Target, a DUF721 domain-containing protein from a Bacteroidota bacterium: MARRSNQQPLSEVIRELMSNYRLEGKLQKARIIEAWPQVTGEMITNHTRDLYFKGSKLFVKLDSPALKTELSYQKSQIIKSLNEIVGQEIVSDIIFS

Starting binder, a nanobody (VHH): EVQLVESGGGLVQPGGSLRLSCTTSTSLSSISDVGWYRQAPGKQRELVASISHIDFTVYADSMKGRFTISRDNARNTVFLEMNNLTTEDTAVYYCNAISYSRRRGRQTYWGQGTQVTVSS

Backbone model:
Amino acid sequence: MARRSNQQPLSEVIRELMSNYRLEGKLQKARIIEAWPQVTGEMITNHTRDLYFKGSKLFVKLDSPALKTELSYQKSQIIKSLNEIVGQEIVSDIIFS
Amino acid sequence: EVQLVESGGGLVQPGGSLRLSCTTSTSLSSISDVGWYRQAPGKQRELVASISHIDFTVYADSMKGRFTISRDNARNTVFLEMNNLTTEDTAVYYCNAISYSRRRGRQTYWGQGTQVTVSS
């Protein structure tokens, strides 16, 4: 069935809105990942082996047990700083492994 | 572009103290690391201390608790407090900043240096 109208059906408007939300979510998560070096600095960044999201949780692989312990005490400050750089509450928690 | 202005160097006797200051032209909140390096005549530039946006600090082993790095975001200034100085601390001390941006990636900036001379 072909639709020939300047007006979009309601289902297409909803699909476009959901697609935009998902795209914006991906963009904001990418901005958080880009902000990791800015927030944590060179030392922590050089020891970061992997950085990815599962939902709103940021997973961080570190190659130093001492840094893992130290950053666990600073988790709340890191989350606050990352979210402030992007201006939205994107990160809800950080999981160090 | 980040401009860095060092101050606080000078002549001091062994056992003395100095406080170096590095003032940045941009907000410290936009800079990931600010640190101090030093270079003595005939030697390579070496890290002394650095401090990150979240106040994570790194010190070279040879400083052995004699030096303290700190920052004051309101004044866009990073300080290096140097205590119990010896003649081996004589060097030009350079402020260094590292920023990360989406457009330019990692950028490194250096100050002109401030001379520290420890001599009796």

The site is a mostly helical surface of the target. In the starting design, the binder's CDR1 lies against target Q38, G41 and E42. CDR2 covers a largely hydrophobic patch that includes target V39, M43, I44 and I78, while CDR3 reaches the target's acidic E34 and E42. Numbering runs sequentially along each chain and follows no antibody scheme. All structures and outcomes here are computed, and none is measured in a laboratory.

## Candidate 1: positions 29, 32, 52 and 56

With S29->D, S32->G, S52->N and F56->M, predicted affinity decreases sharply. The model cannot place this binder with confidence, so there are no new contacts to inspect. In the starting design, binder S29 and S52 only graze the target, S32 rests on target Q38, and F56 lies against target M43, I44, L67 and E70. Any of the changes could be responsible, and none is kept.

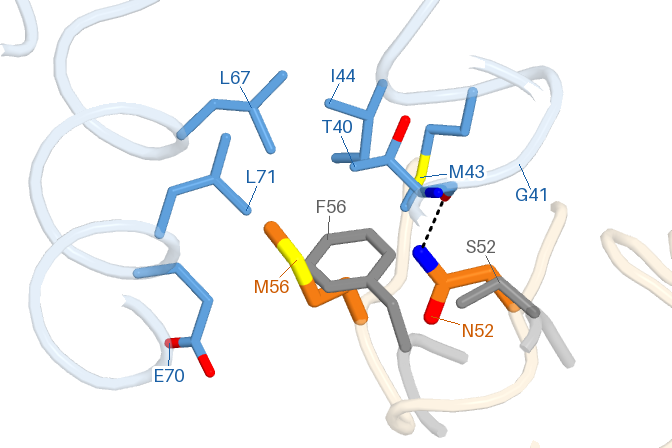
F56->M and S52->N near target T40, G41, M43, I44, L67 and E70, with old side chains gray, new ones orange and target residues blue. Throughout, dashed lines are the polar contacts of just the one model drawn; the description keeps to bonds found in a majority of the models.

## Candidate 2: position 32

S32->A increases predicted affinity. Like the serine, the alanine sits against target Q38, but it has no hydroxyl to satisfy. The backbones of binder S30 and Y100 gain hydrogen bonds to Q38, which suggests that a small nonpolar group lets both loops settle around this glutamine. That apparently outweighs a new closeness between two negative charges, binder D33 and target E42. This becomes the best design so far.

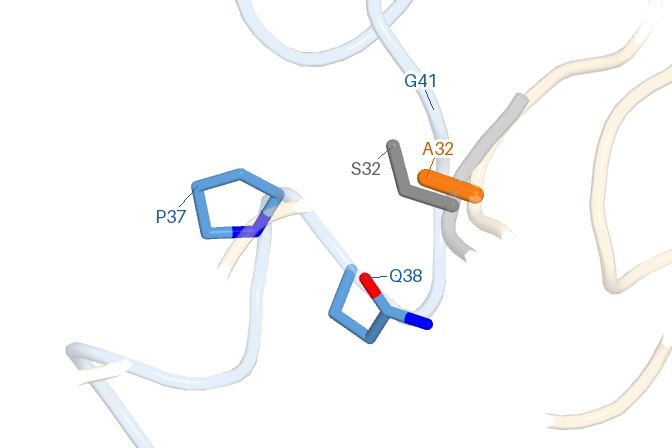
S32->A with target P37, Q38 and G41.

## Candidate 3: position 106

R106->S brings a large decrease in predicted affinity. The arginine in CDR3 forms a salt bridge with target E42, whereas serine is short and uncharged, and the variant has no reliable modelled position. The lost charge pair is the likely cause, so R106 stays.

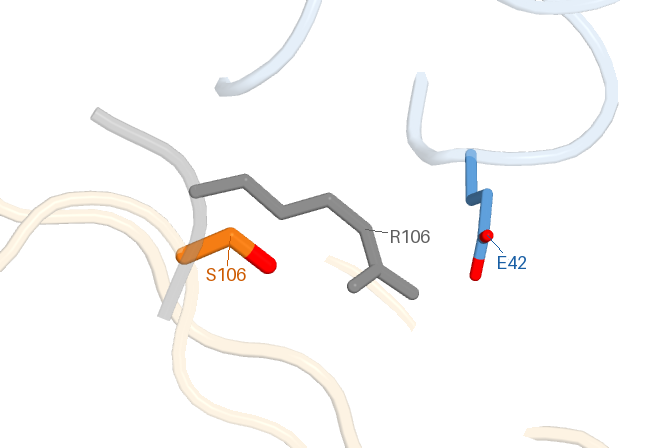
R106->S with target E42.

## Candidate 4: positions 29, 30, 56 and 106

Combining S29->G, S30->T, F56->H and R106->P decreases predicted affinity steeply, and no dependable complex emerges. Proline cannot replace the salt bridge to target E42, and it also constrains the CDR3 backbone. Histidine puts a more polar ring where binder F56 meets target M43, I44 and L67, while binder S30 is a backbone partner of target Q38. The effects cannot be separated, and the set is dropped.

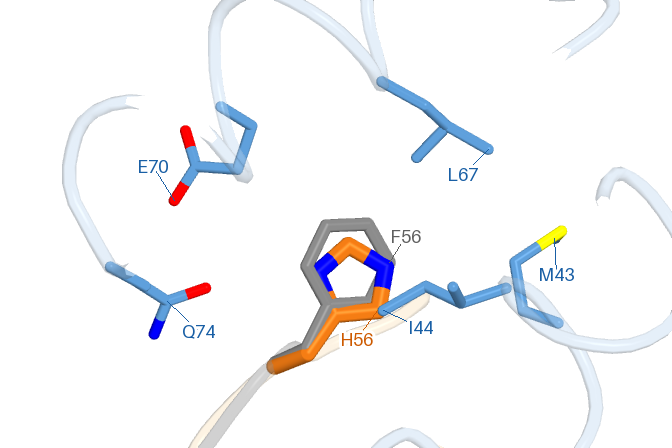
F56->H, laid onto the earlier design's pose, with target M43, I44, L67, E70 and Q74.

## Candidate 5: positions 32, 53, 55 and 98

Under A32->S, H53->S, D55->G and I98->N, predicted affinity decreases greatly. The first mutation undoes the gain from candidate 2. Two others put small polar groups where binder H53 touches target V39 and binder I98 touches target E42, while D55 has no stable contact to lose. Poorer packing is plausible, but the binder's placement is too uncertain to confirm it. Candidate 2 remains the best design so far.

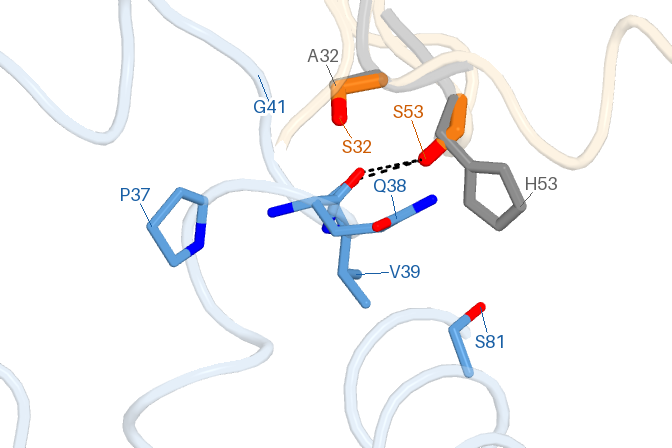
A32->S and H53->S with target P37, Q38, V39, G41 and S81.

## Candidate 6: position 106

For R106->G, the decrease in predicted affinity is large. Glycine offers target E42 no side chain at all and may loosen the loop, and the model finds no convincing fit. As with serine, the simplest inference is that the glutamate needs its positive partner. The arginine is retained.

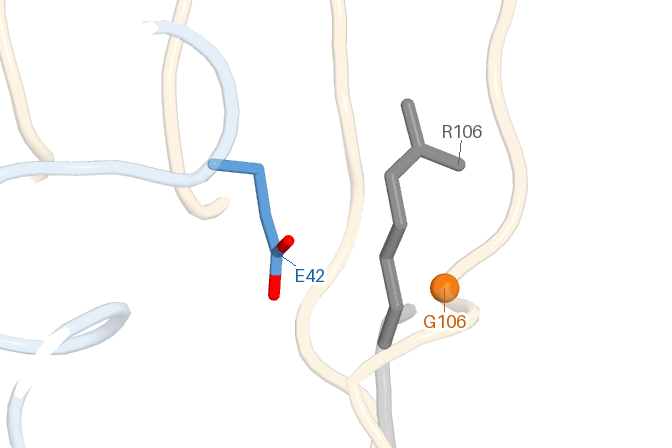
R106->G with target E42.

## Candidate 7: positions 29, 33, 54 and 100

Together, S29->V, D33->N, I54->L and Y100->L decrease predicted affinity by a wide margin, leaving the binding mode unresolved. In the best design so far, binder I54 nestles against target V39, T40, Q77 and I78, and leucine branches differently. Binder Y100 covers target P37 and Q38 and hydrogen-bonds to E42, which a leucine side chain cannot do. Binder D33 also loses its charge. No single culprit can be named, and all four mutations are discarded.

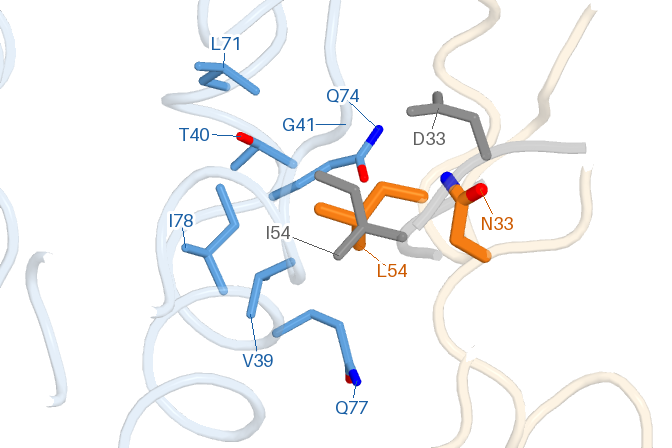
I54->L and D33->N with target V39, T40, G41, Q74, Q77 and I78.

## Candidate 8: position 33

D33->I sharply decreases predicted affinity. The aspartate lies against target G41 and E42 and hydrogen-bonds to the E42 backbone, despite the negative charge nearby. Isoleucine removes that repulsion, but it adds branched bulk and cannot make the bond. The variant has no trustworthy placement, suggesting that the polar fit matters more than the charge clash. D33 stays.

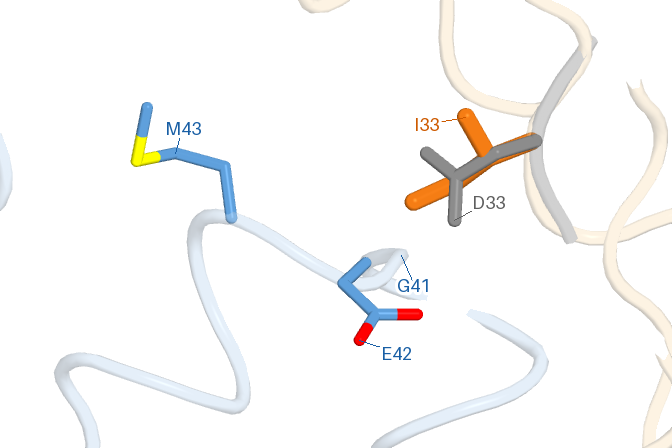
D33->I, overlaid on the earlier design's pose, with target G41, E42 and M43.

## Candidate 9: positions 33, 54, 58 and 106

The set D33->N, I54->K, V58->L and R106->G produces a major decrease in predicted affinity, with no well-defined complex. Lysine brings a charge to where binder I54 meets target V39 and I78, and leucine enlarges the residue touching target M43. However, R106->G is very damaging alone, so this result says little about its companions. Nothing is carried forward.

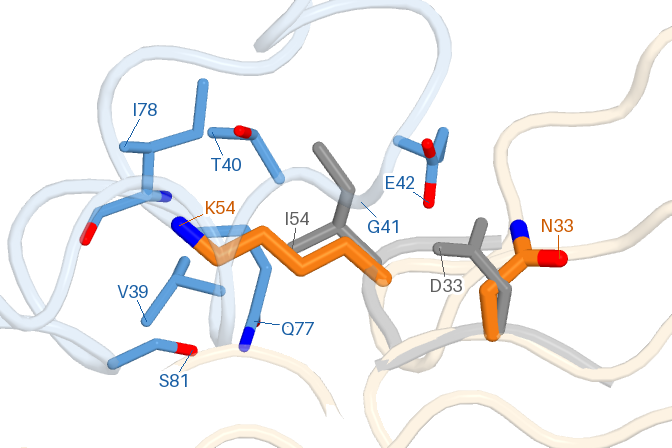
I54->K and D33->N, placed on the earlier design's pose, with target V39, T40, G41, E42 and I78.

## Candidate 10: position 106

With R106->I, predicted affinity decreases heavily. Isoleucine supplies hydrophobic bulk but no charge to pair with target E42, and the model cannot settle on an arrangement. Polar, minimal and hydrophobic replacements all fare alike, which points to the arginine's charge and reach as the useful features. R106 is kept.

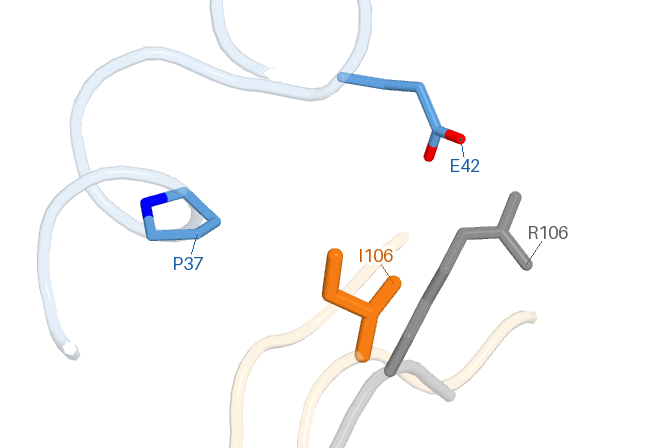
R106->I, laid onto the earlier design's pose, with target P37 and E42.

## Candidate 11: positions 31, 32, 33 and 106

I31->F, A32->N, D33->N and R106->G jointly cause a steep decrease in predicted affinity. Binder I31 only brushes target Q38, A32 rests on it, and D33 bonds to the backbone of target E42. The new contacts are unknown because the placement is unreliable. Losing the R106 salt bridge could explain the result by itself, so the CDR1 mutations cannot be judged here. Candidate 2 still leads.

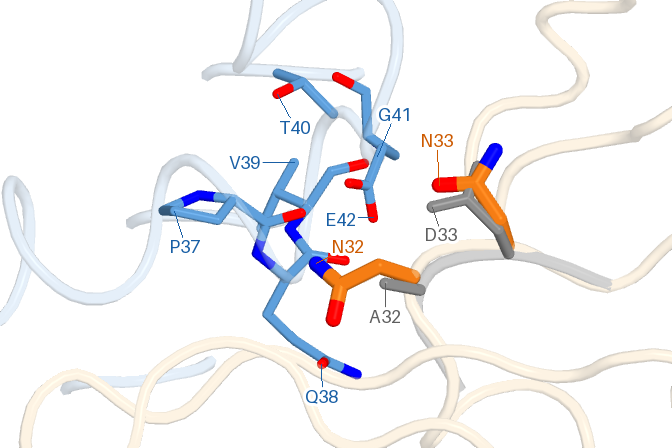
D33->N and A32->N, overlaid on the earlier design's pose, with target Q38, G41 and E42.

## Candidate 12: position 32

A32->Q decreases predicted affinity greatly. The glutamine still touches target Q38 and adds a hydrogen bond to its backbone. Binder D33 also gains a bond to the backbone of target M43, and binder R106 lies closer against target E42. However, the backbone bond from binder S30 to Q38 disappears, as does the contact between binder I54 and target T40. The longer side chain probably shifts the loops out of their preferred fit, a reminder that extra hydrogen bonds need not improve an interface. Alanine stays.

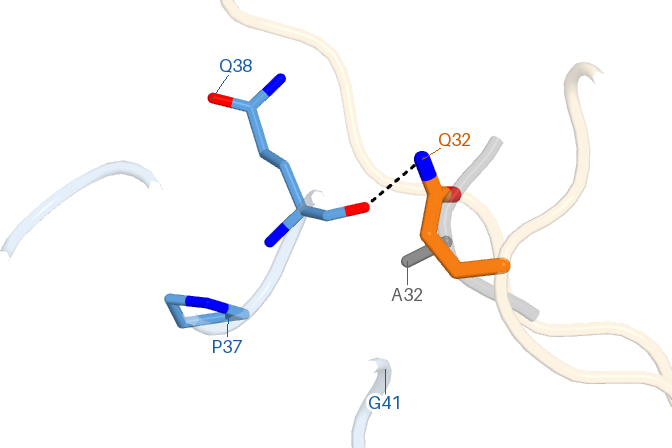
A32->Q with target P37, Q38 and G41.

## Candidate 13: position 31

On its own, I31->F increases predicted affinity. The phenylalanine only skims target Q38, as the isoleucine does, and binder D33 is no longer close to the like charge of target E42. The ring may adjust the shape of CDR1, but the contacts do not clearly explain the gain. A mutation from a poor combination, here candidate 11, can thus help in isolation. Carrying F31 and A32, this is now the best design so far.

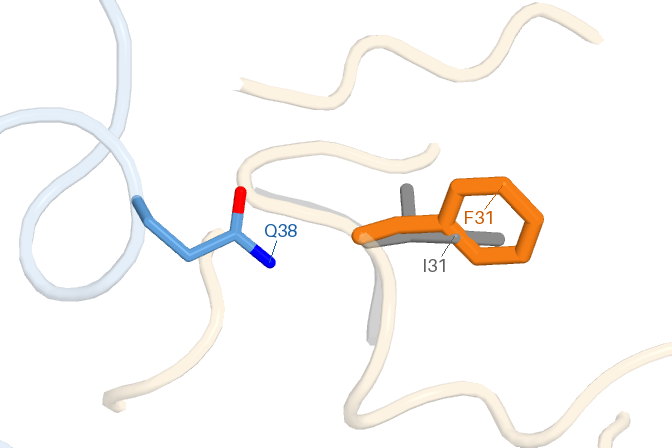
I31->F with target Q38.

## Candidate 14: position 108

T108->S leaves predicted affinity essentially unchanged. Neither residue makes a lasting contact with the target, and removing one methyl group from this part of CDR3 seems to matter little. The mutation is not adopted.

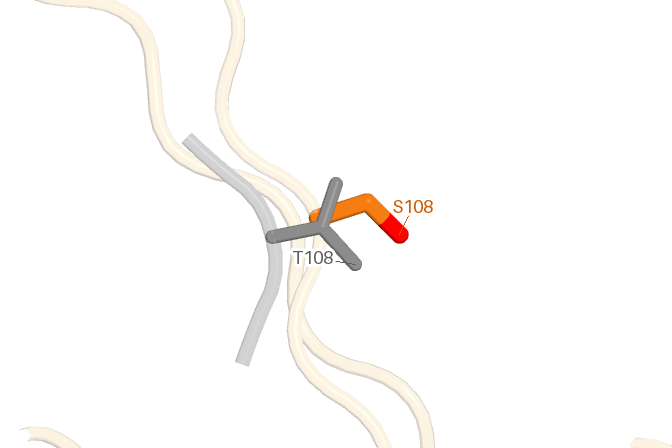
T108->S, with no target residue close enough to be drawn.

## Candidate 15: positions 29, 56, 98 and 106

Predicted affinity decreases with S29->N, F56->Y, I98->P and R106->K. Lysine preserves the salt bridge to target E42, which may be why the drop is milder than with uncharged replacements. Binder Y56 keeps target I44, L67 and E70 but loses M43. Binder P98 hardly reaches E42, and N29 remains marginal. Elsewhere, binder I54 loses target T40, binder Y100 loses its hydrogen bond to E42, and the charge of binder D33 approaches E42 again. The cost cannot be assigned to one mutation, and candidate 13 stays ahead.

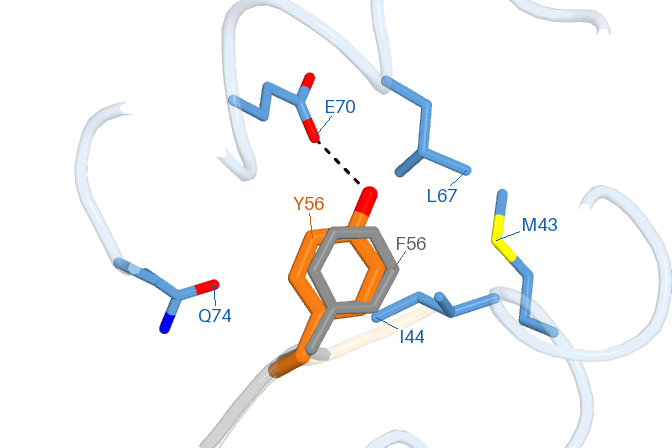
F56->Y with target M43, I44, L67, E70 and Q74.

## Candidate 16: positions 53, 55, 56 and 108

With H53->L, D55->R, F56->T and T108->S, predicted affinity increases. Leucine takes over the contact with target V39, a reasonable hydrophobic match. Binder T56 touches only target I44, giving up M43, L67 and E70, while R55 and S108 make no steady contact. Binder I54 loses target Q77, binder I98 and Y100 lose their contacts with target E42, and binder D33 sits near that charge again.

The contacts alone do not explain this improvement. Better matching at V39, or a more positive CDR2 facing an acidic site, may contribute, but only T108->S has been tested alone, without effect. All four mutations are kept.

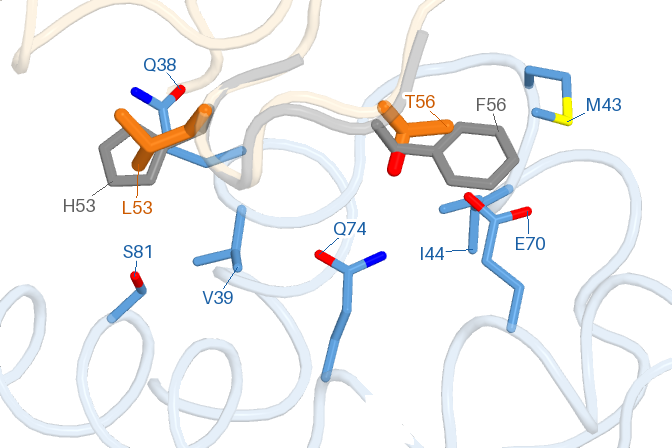
F56->T and H53->L with target V39, M43, I44, E70 and Q74.

## The resulting complex

Candidate 16 is the best design overall, with a confidently modelled interface and a large increase in predicted affinity over the start. It carries I31->F, S32->A, H53->L, D55->R, F56->T and T108->S.

Its sequence: EVQLVESGGGLVQPGGSLRLSCTTSTSLSSFADVGWYRQAPGKQRELVASISLIRTTVYADSMKGRFTISRDNARNTVFLEMNNLTTEDTAVYYCNAISYSRRRGRQSYWGQGTQVTVSS

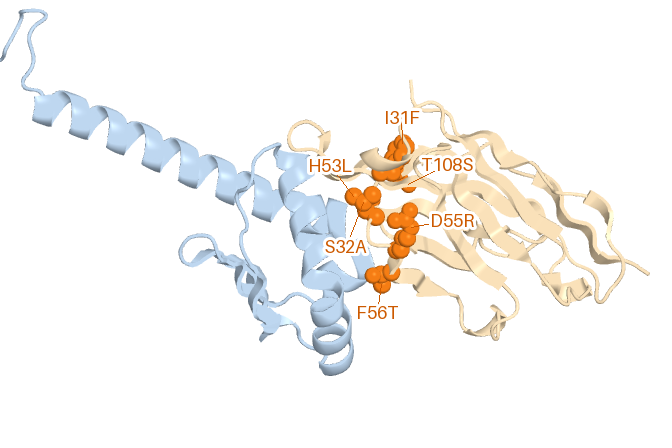
The whole final complex, with the target pale blue, the binder pale orange and side chains that differ from the start as orange spheres.

## What the predictions favor

Around target E42, the predictions favor a long, positive side chain at binder position 106 and a small polar one at 33. Arginine and aspartate fill these roles. Lysine at 106 keeps the salt bridge, but neither it nor asparagine at 33 is tested alone. Binder R102, never varied, pairs with target E34.

At target Q38, they favor a small alanine at binder position 32, with backbone hydrogen bonds from binder S30 and Y100 and the tyrosine lying over target P37 and Q38. Phenylalanine at 31 helps for unclear reasons.

On the hydrophobic patch, the best design places aliphatic binder residues: L53 on target V39, I54 on target V39, T40 and I78, and V58 on target M43. Position 56 need not be aromatic, since threonine against target I44 suffices in this combination.

The predictions argue most clearly against removing the positive charge at binder position 106, putting a branched hydrophobic residue at 33, or placing a long side chain such as glutamine at 32.